Biochemist: The target is L-fucose mutarotase: MLKGIDPLLTPELLQALRAMGHGNTIAIVDANFPAASTGPPVIRLAGASVTDAANAILSLMPLDDFVDEAAWCMEVVGDPSADLPVYKEFRESMLKHEGGNFELKKLERMKFYEQASKAFCVVSTSETRLYGNLLLKKGVVRA

The starting minibinder is: SQEGLKTYIPGRPLTEAQREAMQSMIAAYDKEIAEARRELAAAEGAGASPERLRLLRWQLQIIQMERARIQRELNQ

A model of the two together, with the target as the first chain:
Amino acid sequence: MLKGIDPLLTPELLQALRAMGHGNTIAIVDANFPAASTGPPVIRLAGASVTDAANAILSLMPLDDFVDEAAWCMEVVGDPSADLPVYKEFRESMLKHEGGNFELKKLERMKFYEQASKAFCVVSTSETRLYGNLLLKKGVVRA
Amino acid sequence: SQEGLKTYIPGRPLTEAQREAMQSMIAAYDKEIAEARRELAAAEGAGASPERLRLLRWQLQIIQMERARIQRELNQ
Repeated sequence: MLKGIDPLLTPELLQALRAMGHGNTIAIVDANFPAASTGPPVIRLAGASVTDAANAILSLMPLDDFVDEAAWCMEVVGDPSADLPVYKEFRESMLKHEGGNFELKKLERMKFYEQASKAFCVVSTSETRLYGNLLLKKGVVRA
Repeated sequence: SQEGLKTYIPGRPLTEAQREAMQSMIAAYDKEIAEARRELAAAEGAGASPERLRLLRWQLQIIQMERARIQRELNQ
């Protein structure tokens, strides 16, 4: 463990976050998400919820404020307006770490899978709730 | 919004409402699978690129995996 670093930020995850460039994305996905067949390298956080993983990542990784959208959850099939408890948790994490400067958006399910296939890496969690998936775009650290 | 999705707790016995919602999801997945299979067959017959065929097969596999998960919940 390191002082000031969330214990969920393993050496592999820390290396990935540091290696990501401005505009790269990271997907944080539930236990049933097809992470291994999505394409990007998979980092497994066994035992973590998706929101604990999101909190850990957002404690170090800035979101991209050069674009209109930098955070997306997966839209519920057949109910685009659904506001699931897991979405509320994502918004709370974003508020905590980014101060309300970013809005959580939705991606249609197949578009989410497509965008996850272009991510820098896929973080696989033990989240068991449906639609426990989040895509984040890395911004810049400013002095 | 879907009432069953908001109250669903993995590992707990399904309520009648949750069971009905998941049965409806299965019906929707079956329609999607049928359409995805038709699209894949059409692309094969038209000589689509290997990249296009891989994408269509991957999408079909995703829908099948999602359906299988919901079916397992219904079978408990």

Structural biologist: All structures and binding changes here come from a computed assessment of each variant's interface, not from measurement.

Biochemist: Do D30E and I63H together make this binder stickier to the target?

Structural biologist: Yes, they are predicted to make it much stickier. In the binder's third helix, His63 keeps the contact Ile63 has with target Met110 and adds a hydrogen bond to target Arg109. Position 30, in the second helix, has no steady partner as Asp or Glu. Binder Met25, Ala28 and Tyr29 also settle against target Val77, while binder Glu66 stops packing against Arg109. The added contacts may explain the gain, but neither substitution can take the credit alone. Both carry forward in the running best.

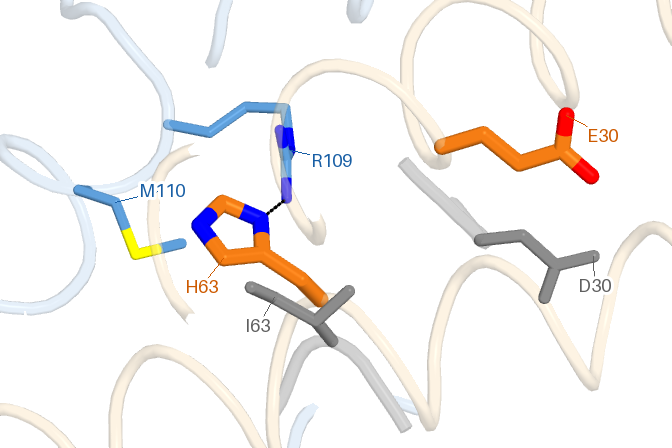
I63H and D30E are shown with target Arg109 and Met110, with old side chains gray, new ones orange and target residues blue. The close-ups each come from a single predicted structure, whose polar contacts are dashed; the text counts only contacts that most of the models share.

Biochemist: Is Q2M with H63Y beneficial, detrimental or neutral?

Structural biologist: Strongly detrimental, by prediction. In the running best, first-helix Gln2 hydrogen-bonds to the backbone of target Ser81 and Asp83 and touches Ala82. Methionine cannot donate such bonds, and tyrosine may be too large for binder His63's place beside target Arg109 and Met110. The variant has no reliable pose, so either explanation is an inference.

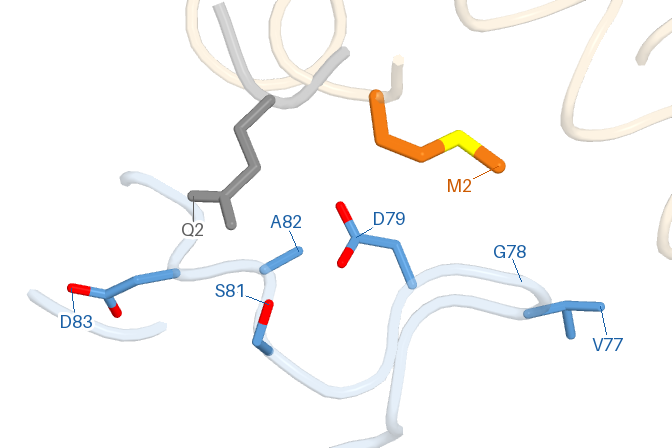
Q2M is shown with target Asp79, Ser81, Ala82 and Asp83.

Biochemist: Is the M25Y variant a weaker or stronger partner for the target?

Structural biologist: Much weaker, it appears from the prediction. Binder Met25, in the second helix, nestles against target Val77, Leu130 and Tyr131. A flexible methionine can adapt to that hydrophobic surface in ways a rigid ring perhaps cannot, though where the tyrosine would sit is uncertain.

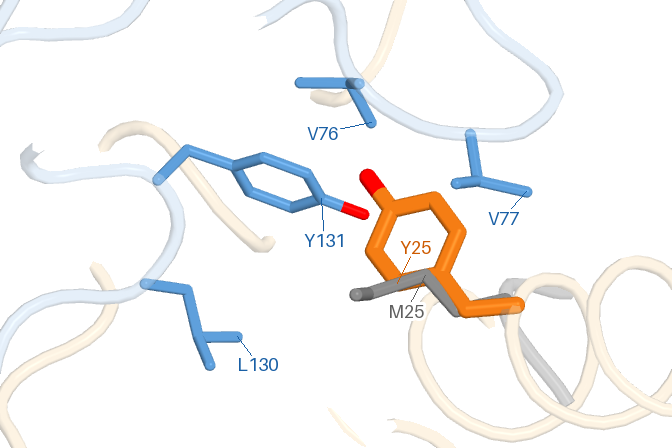
M25Y is shown with target Val76, Val77, Leu130 and Tyr131.

Biochemist: How does predicted affinity change with A28K?

Structural biologist: It falls sharply. Binder Ala28, in the second helix, rests its methyl group on target Val77. The lysine variant cannot be placed with confidence, but a long, charged side chain plausibly suits this close, nonpolar contact poorly.

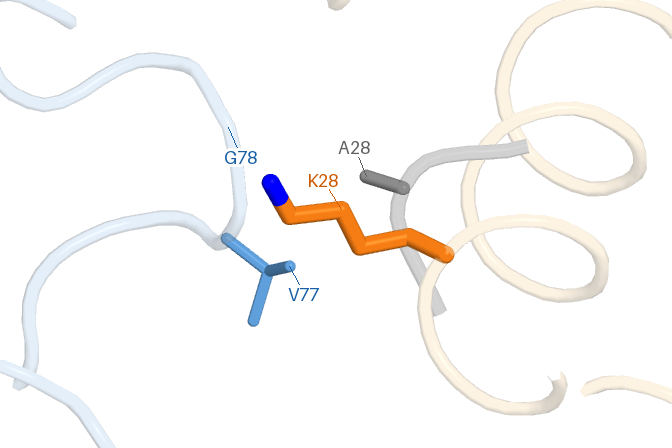
A28K is shown with target Val77 and Gly78.

Biochemist: Do Y8Q and I62L make the binder stickier?

Structural biologist: No, it is predicted to be far less sticky. Binder Tyr8, in a loop, lies against target Leu130, and binder Ile62, in the third helix, meets target Met110 and Tyr113. Glutamine gives up the aromatic surface, while leucine stays hydrophobic but branches at a different point. Either could spoil the fit, and no dependable arrangement emerges to tell them apart.

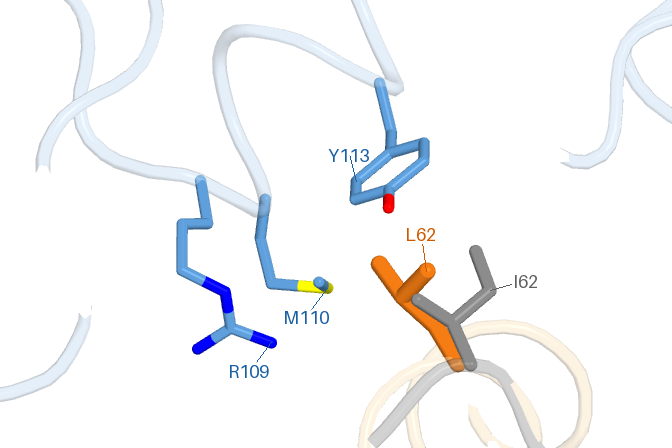
I62L is shown with target Arg109, Met110 and Tyr113, with the variant overlaid on the earlier design's pose.

Biochemist: Which label fits Y8I with M65Y: beneficial, detrimental or neutral?

Structural biologist: Detrimental, by a wide predicted margin. Isoleucine is nonpolar but may not reach target Leu130 as binder Tyr8 does. In the third helix, binder Met65 leans on target Pro34, where tyrosine would bring more bulk and less flexibility. The new contacts are unresolved, and the blame could lie with either substitution or both.

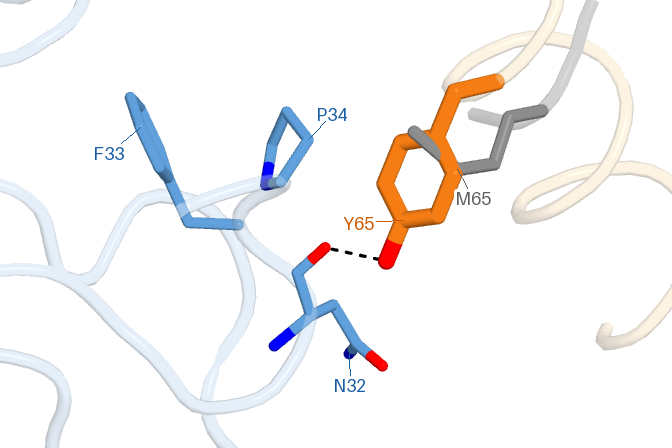
M65Y is shown with target Asn32, Phe33 and Pro34.

Biochemist: Does Q59F make a weaker or stronger partner?

Structural biologist: A far weaker one, as modelled. Binder Gln59, in the third helix, sits against target Met110. Phenylalanine often pairs well with methionine, yet this design finds no convincing pose. The ring's width or rigidity may be the obstacle.

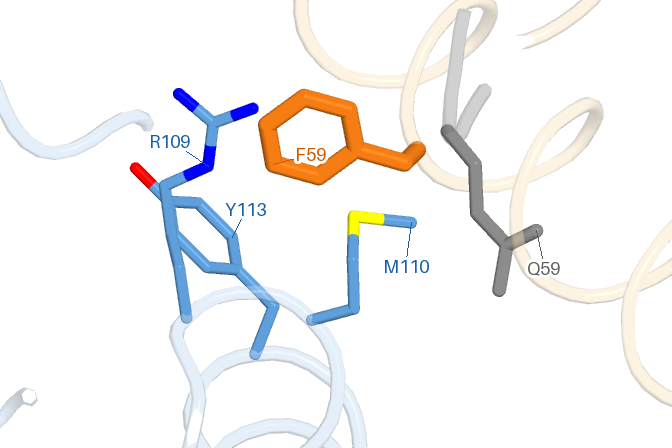
Q59F is shown with target Arg109, Met110 and Tyr113.

Biochemist: What happens to predicted affinity with E32A and R69Y?

Structural biologist: It holds about steady. Binder Glu32, in the second helix, lies near the similarly charged target Glu108; alanine removes that possible repulsion but makes no lasting contact. In the third helix, binder Tyr69 touches target Asn32 as Arg69 does, while binder Ile70 loses contact with target Leu130. Small gains and losses may cancel. Neither substitution is kept.

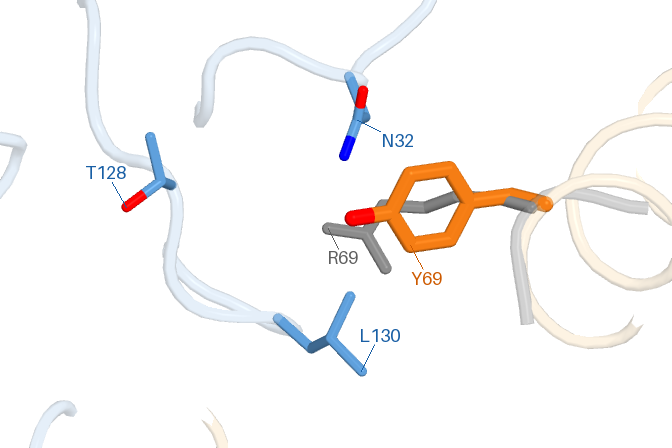
R69Y is shown with target Asn32, Thr128 and Leu130.

Biochemist: Is the binder stickier with Q2H, P10Y and R69T?

Structural biologist: No, much less sticky in the prediction. These replace binder Gln2, which bonds to the target backbone, the loop residue Pro10, which rests on target Thr128, and Arg69, which reaches target Asn32. Losing proline may loosen the binder's loop, and threonine may be too short to stand in for arginine. With simultaneous changes and no trustworthy pose, the cause stays open.

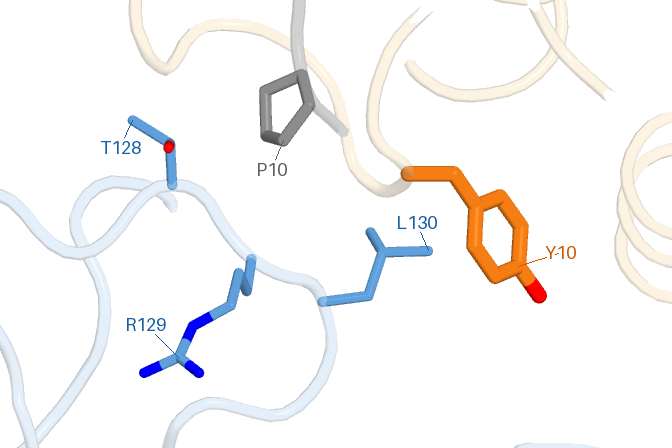
P10Y is shown with target Thr128, Arg129 and Leu130, with the variant overlaid on the earlier design's pose.

Biochemist: Would you call Q2I with I62L beneficial, detrimental or neutral?

Structural biologist: Severely detrimental to computed binding. Isoleucine cannot reproduce binder Gln2's side-chain hydrogen bonds, and leucine changes the shape presented to target Met110 and Tyr113. The variant's placement is uncertain. Both designs containing I62L fare badly, which casts suspicion on it, but neither isolates it.

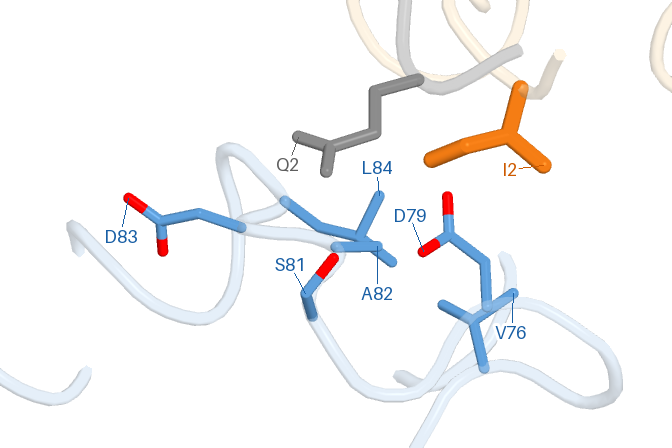
Q2I is shown with target Val76, Asp79, Ser81, Ala82 and Asp83.

Biochemist: Is the Q2F variant a weaker or stronger partner?

Structural biologist: Stronger, the prediction suggests. Binder Phe2 gives up glutamine's hydrogen bonds to target Ser81 and Asp83 and instead lies against Val76, Gly78 and Asp79 in a target loop. A flat ring can cover both a valine and the exposed backbone around a glycine, which probably outweighs the lost bonds. Q2F joins D30E and I63H in the running best.

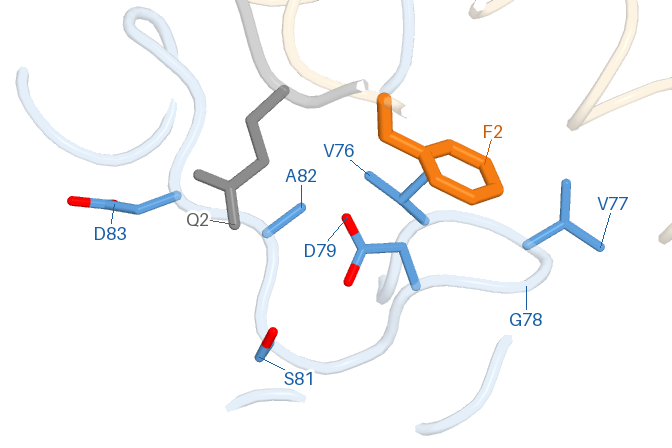
Q2F is shown with target Val76, Gly78, Asp79, Ser81 and Asp83.

Biochemist: Describe the change in predicted affinity from E30D, L55K and Q59L.

Structural biologist: Predicted affinity stays about level. Binder position 30 still has no steady partner. In the third helix, Lys55 just grazes target Glu114, whereas Leu55 has no regular contact, and Leu59 extends the packing at target Met110 to Glu114. Binder Glu32 gains a salt bridge to target Arg109, but binder Ile62 parts from Met110. The contacts do not clearly explain the tie, and the running best stands.

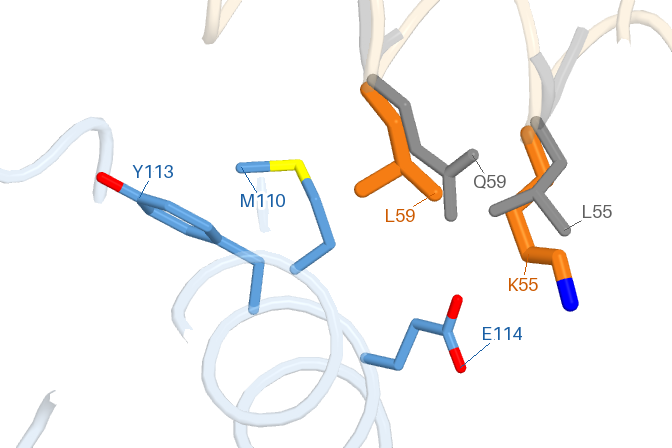
Q59L and L55K are shown with target Met110, Tyr113 and Glu114.

Biochemist: Does L55K alone make the binder stickier?

Structural biologist: No, it is predicted to be about equally sticky. Binder Lys55 again only brushes target Glu114, and binder Glu32 no longer sits close to target Glu108. Lysine complements glutamate in charge, but such a glancing encounter probably adds little. The running best keeps Leu55.

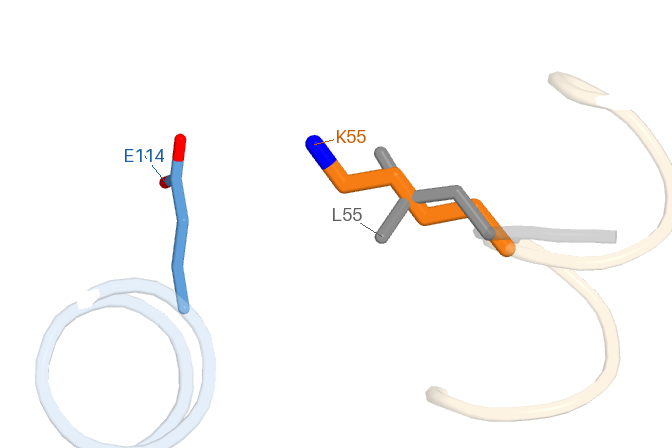
L55K is shown with target Glu114.

Biochemist: Choose a label for L55K, Q59L and H63I together: beneficial, detrimental or neutral.

Structural biologist: Beneficial, according to the prediction. Binder Lys55 now lies along target Glu114 and forms a salt bridge with it, while binder Leu59 contacts target Met110 and Glu114. Binder Ile63 lacks histidine's hydrogen bond to target Arg109 but still meets Met110. Elsewhere, binder Glu32 pairs with Arg109, binder Trp58 gains contact with target Ser117, and binder Ile62 leaves Met110.

Leucine and isoleucine may jointly give Met110 a better nonpolar surface. However, this design differs from the one with E30D, L55K and Q59L at both positions 30 and 63, so the gain cannot be assigned to Ile63 alone. All three substitutions enter the running best.

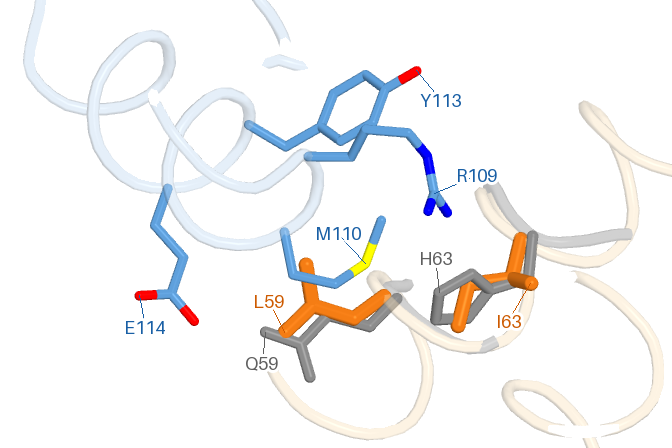
Q59L and H63I are shown with target Arg109, Met110, Tyr113 and Glu114.

Biochemist: Is the design with W58R and M65W a weaker or stronger partner?

Structural biologist: It is expected to be much weaker. Binder Trp58, in the third helix, spans target Thr38, Tyr113 and Ser117, and binder Met65 touches target Pro34. Arginine trades a broad ring for a charged chain, while tryptophan at 65 may crowd the proline. No reliable complex emerges to show which matters more.

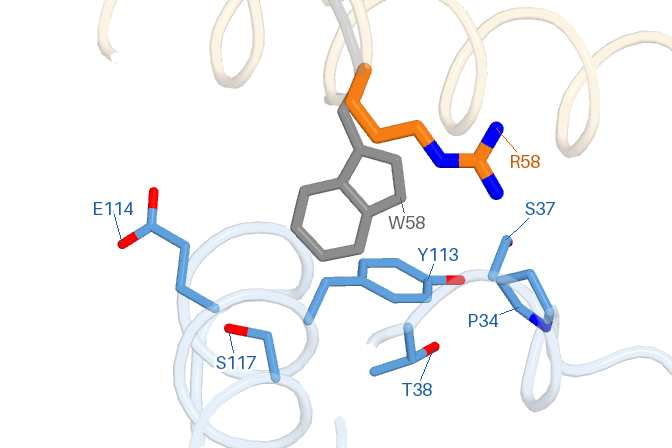
W58R is shown with target Pro34, Thr38, Tyr113 and Ser117, with the variant overlaid on the earlier design's pose.

Biochemist: How does predicted affinity respond to A28W?

Structural biologist: It drops steeply. Tryptophan's position is unresolved, but it is far larger than the binder alanine that fits against target Val77. Since both a charged and an aromatic replacement fare poorly here, limited room is the likeliest explanation. Ala28 stays.

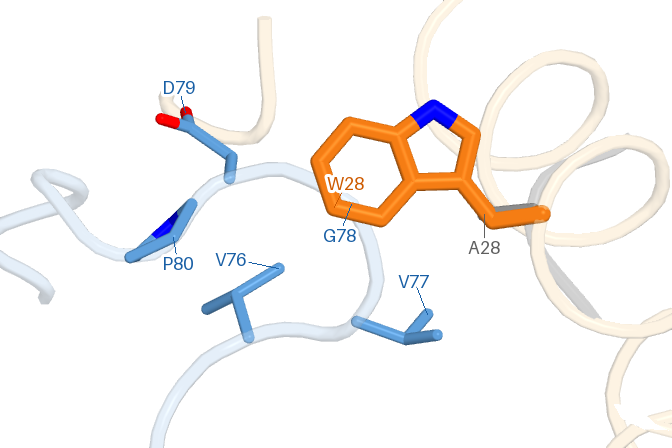
A28W is shown with target Val76, Val77, Gly78, Asp79 and Pro80, with the variant overlaid on the earlier design's pose.

Biochemist: Which design ranks highest overall?

Structural biologist: The one made with L55K, Q59L and H63I, which has a confidently modelled interface and far better predicted binding than the start. Its net substitutions are Q2F, D30E, L55K and Q59L, since position 63 is back to isoleucine.

Its sequence is: SFEGLKTYIPGRPLTEAQREAMQSMIAAYEKEIAEARRELAAAEGAGASPERLRKLRWLLQIIQMERARIQRELNQ

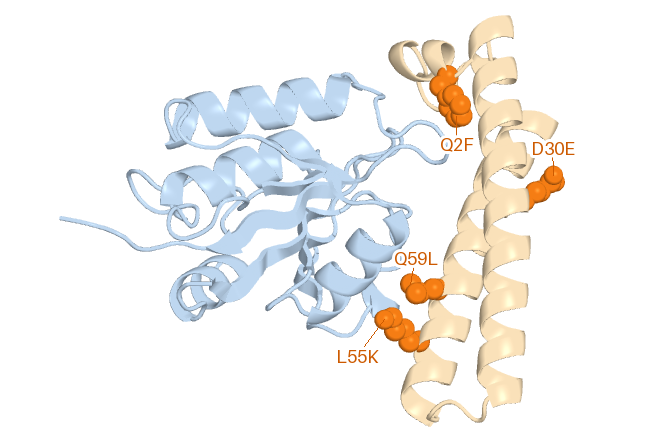
The whole final complex is shown with the target pale blue, the binder pale orange and side chains that differ from the start as orange spheres.

Biochemist: What does this target want from a binder?

Structural biologist: The predictions favor a nonpolar face on the binder's third helix: a broad Trp58 against target Thr38, Tyr113 and Ser117, aliphatic Leu59 and Ile63 at target Met110, and Ile62 and Met65 around target Pro34. Histidine is also accommodated at 63. Complementary charges border that face, with binder Lys55 meeting target Glu114 and binder Glu32 and Glu66 meeting target Arg109, although Lys55 brings no gain alone.

At the target's loops, they favor an aromatic binder Phe2 by target Val76, and a flexible Met25, small Ala28 and aromatic Tyr29 around target Val77. Binder Tyr8 and Pro10 cover target Leu130 and Thr128, while binder positions 32 and 69 appear more tolerant.

They disfavor large side chains at binder position 28, tyrosine at 25 and phenylalanine at 59. Replacing binder Tyr8, Pro10, Trp58, Ile62 or Met65 also looks risky, though that evidence comes only from combined substitutions.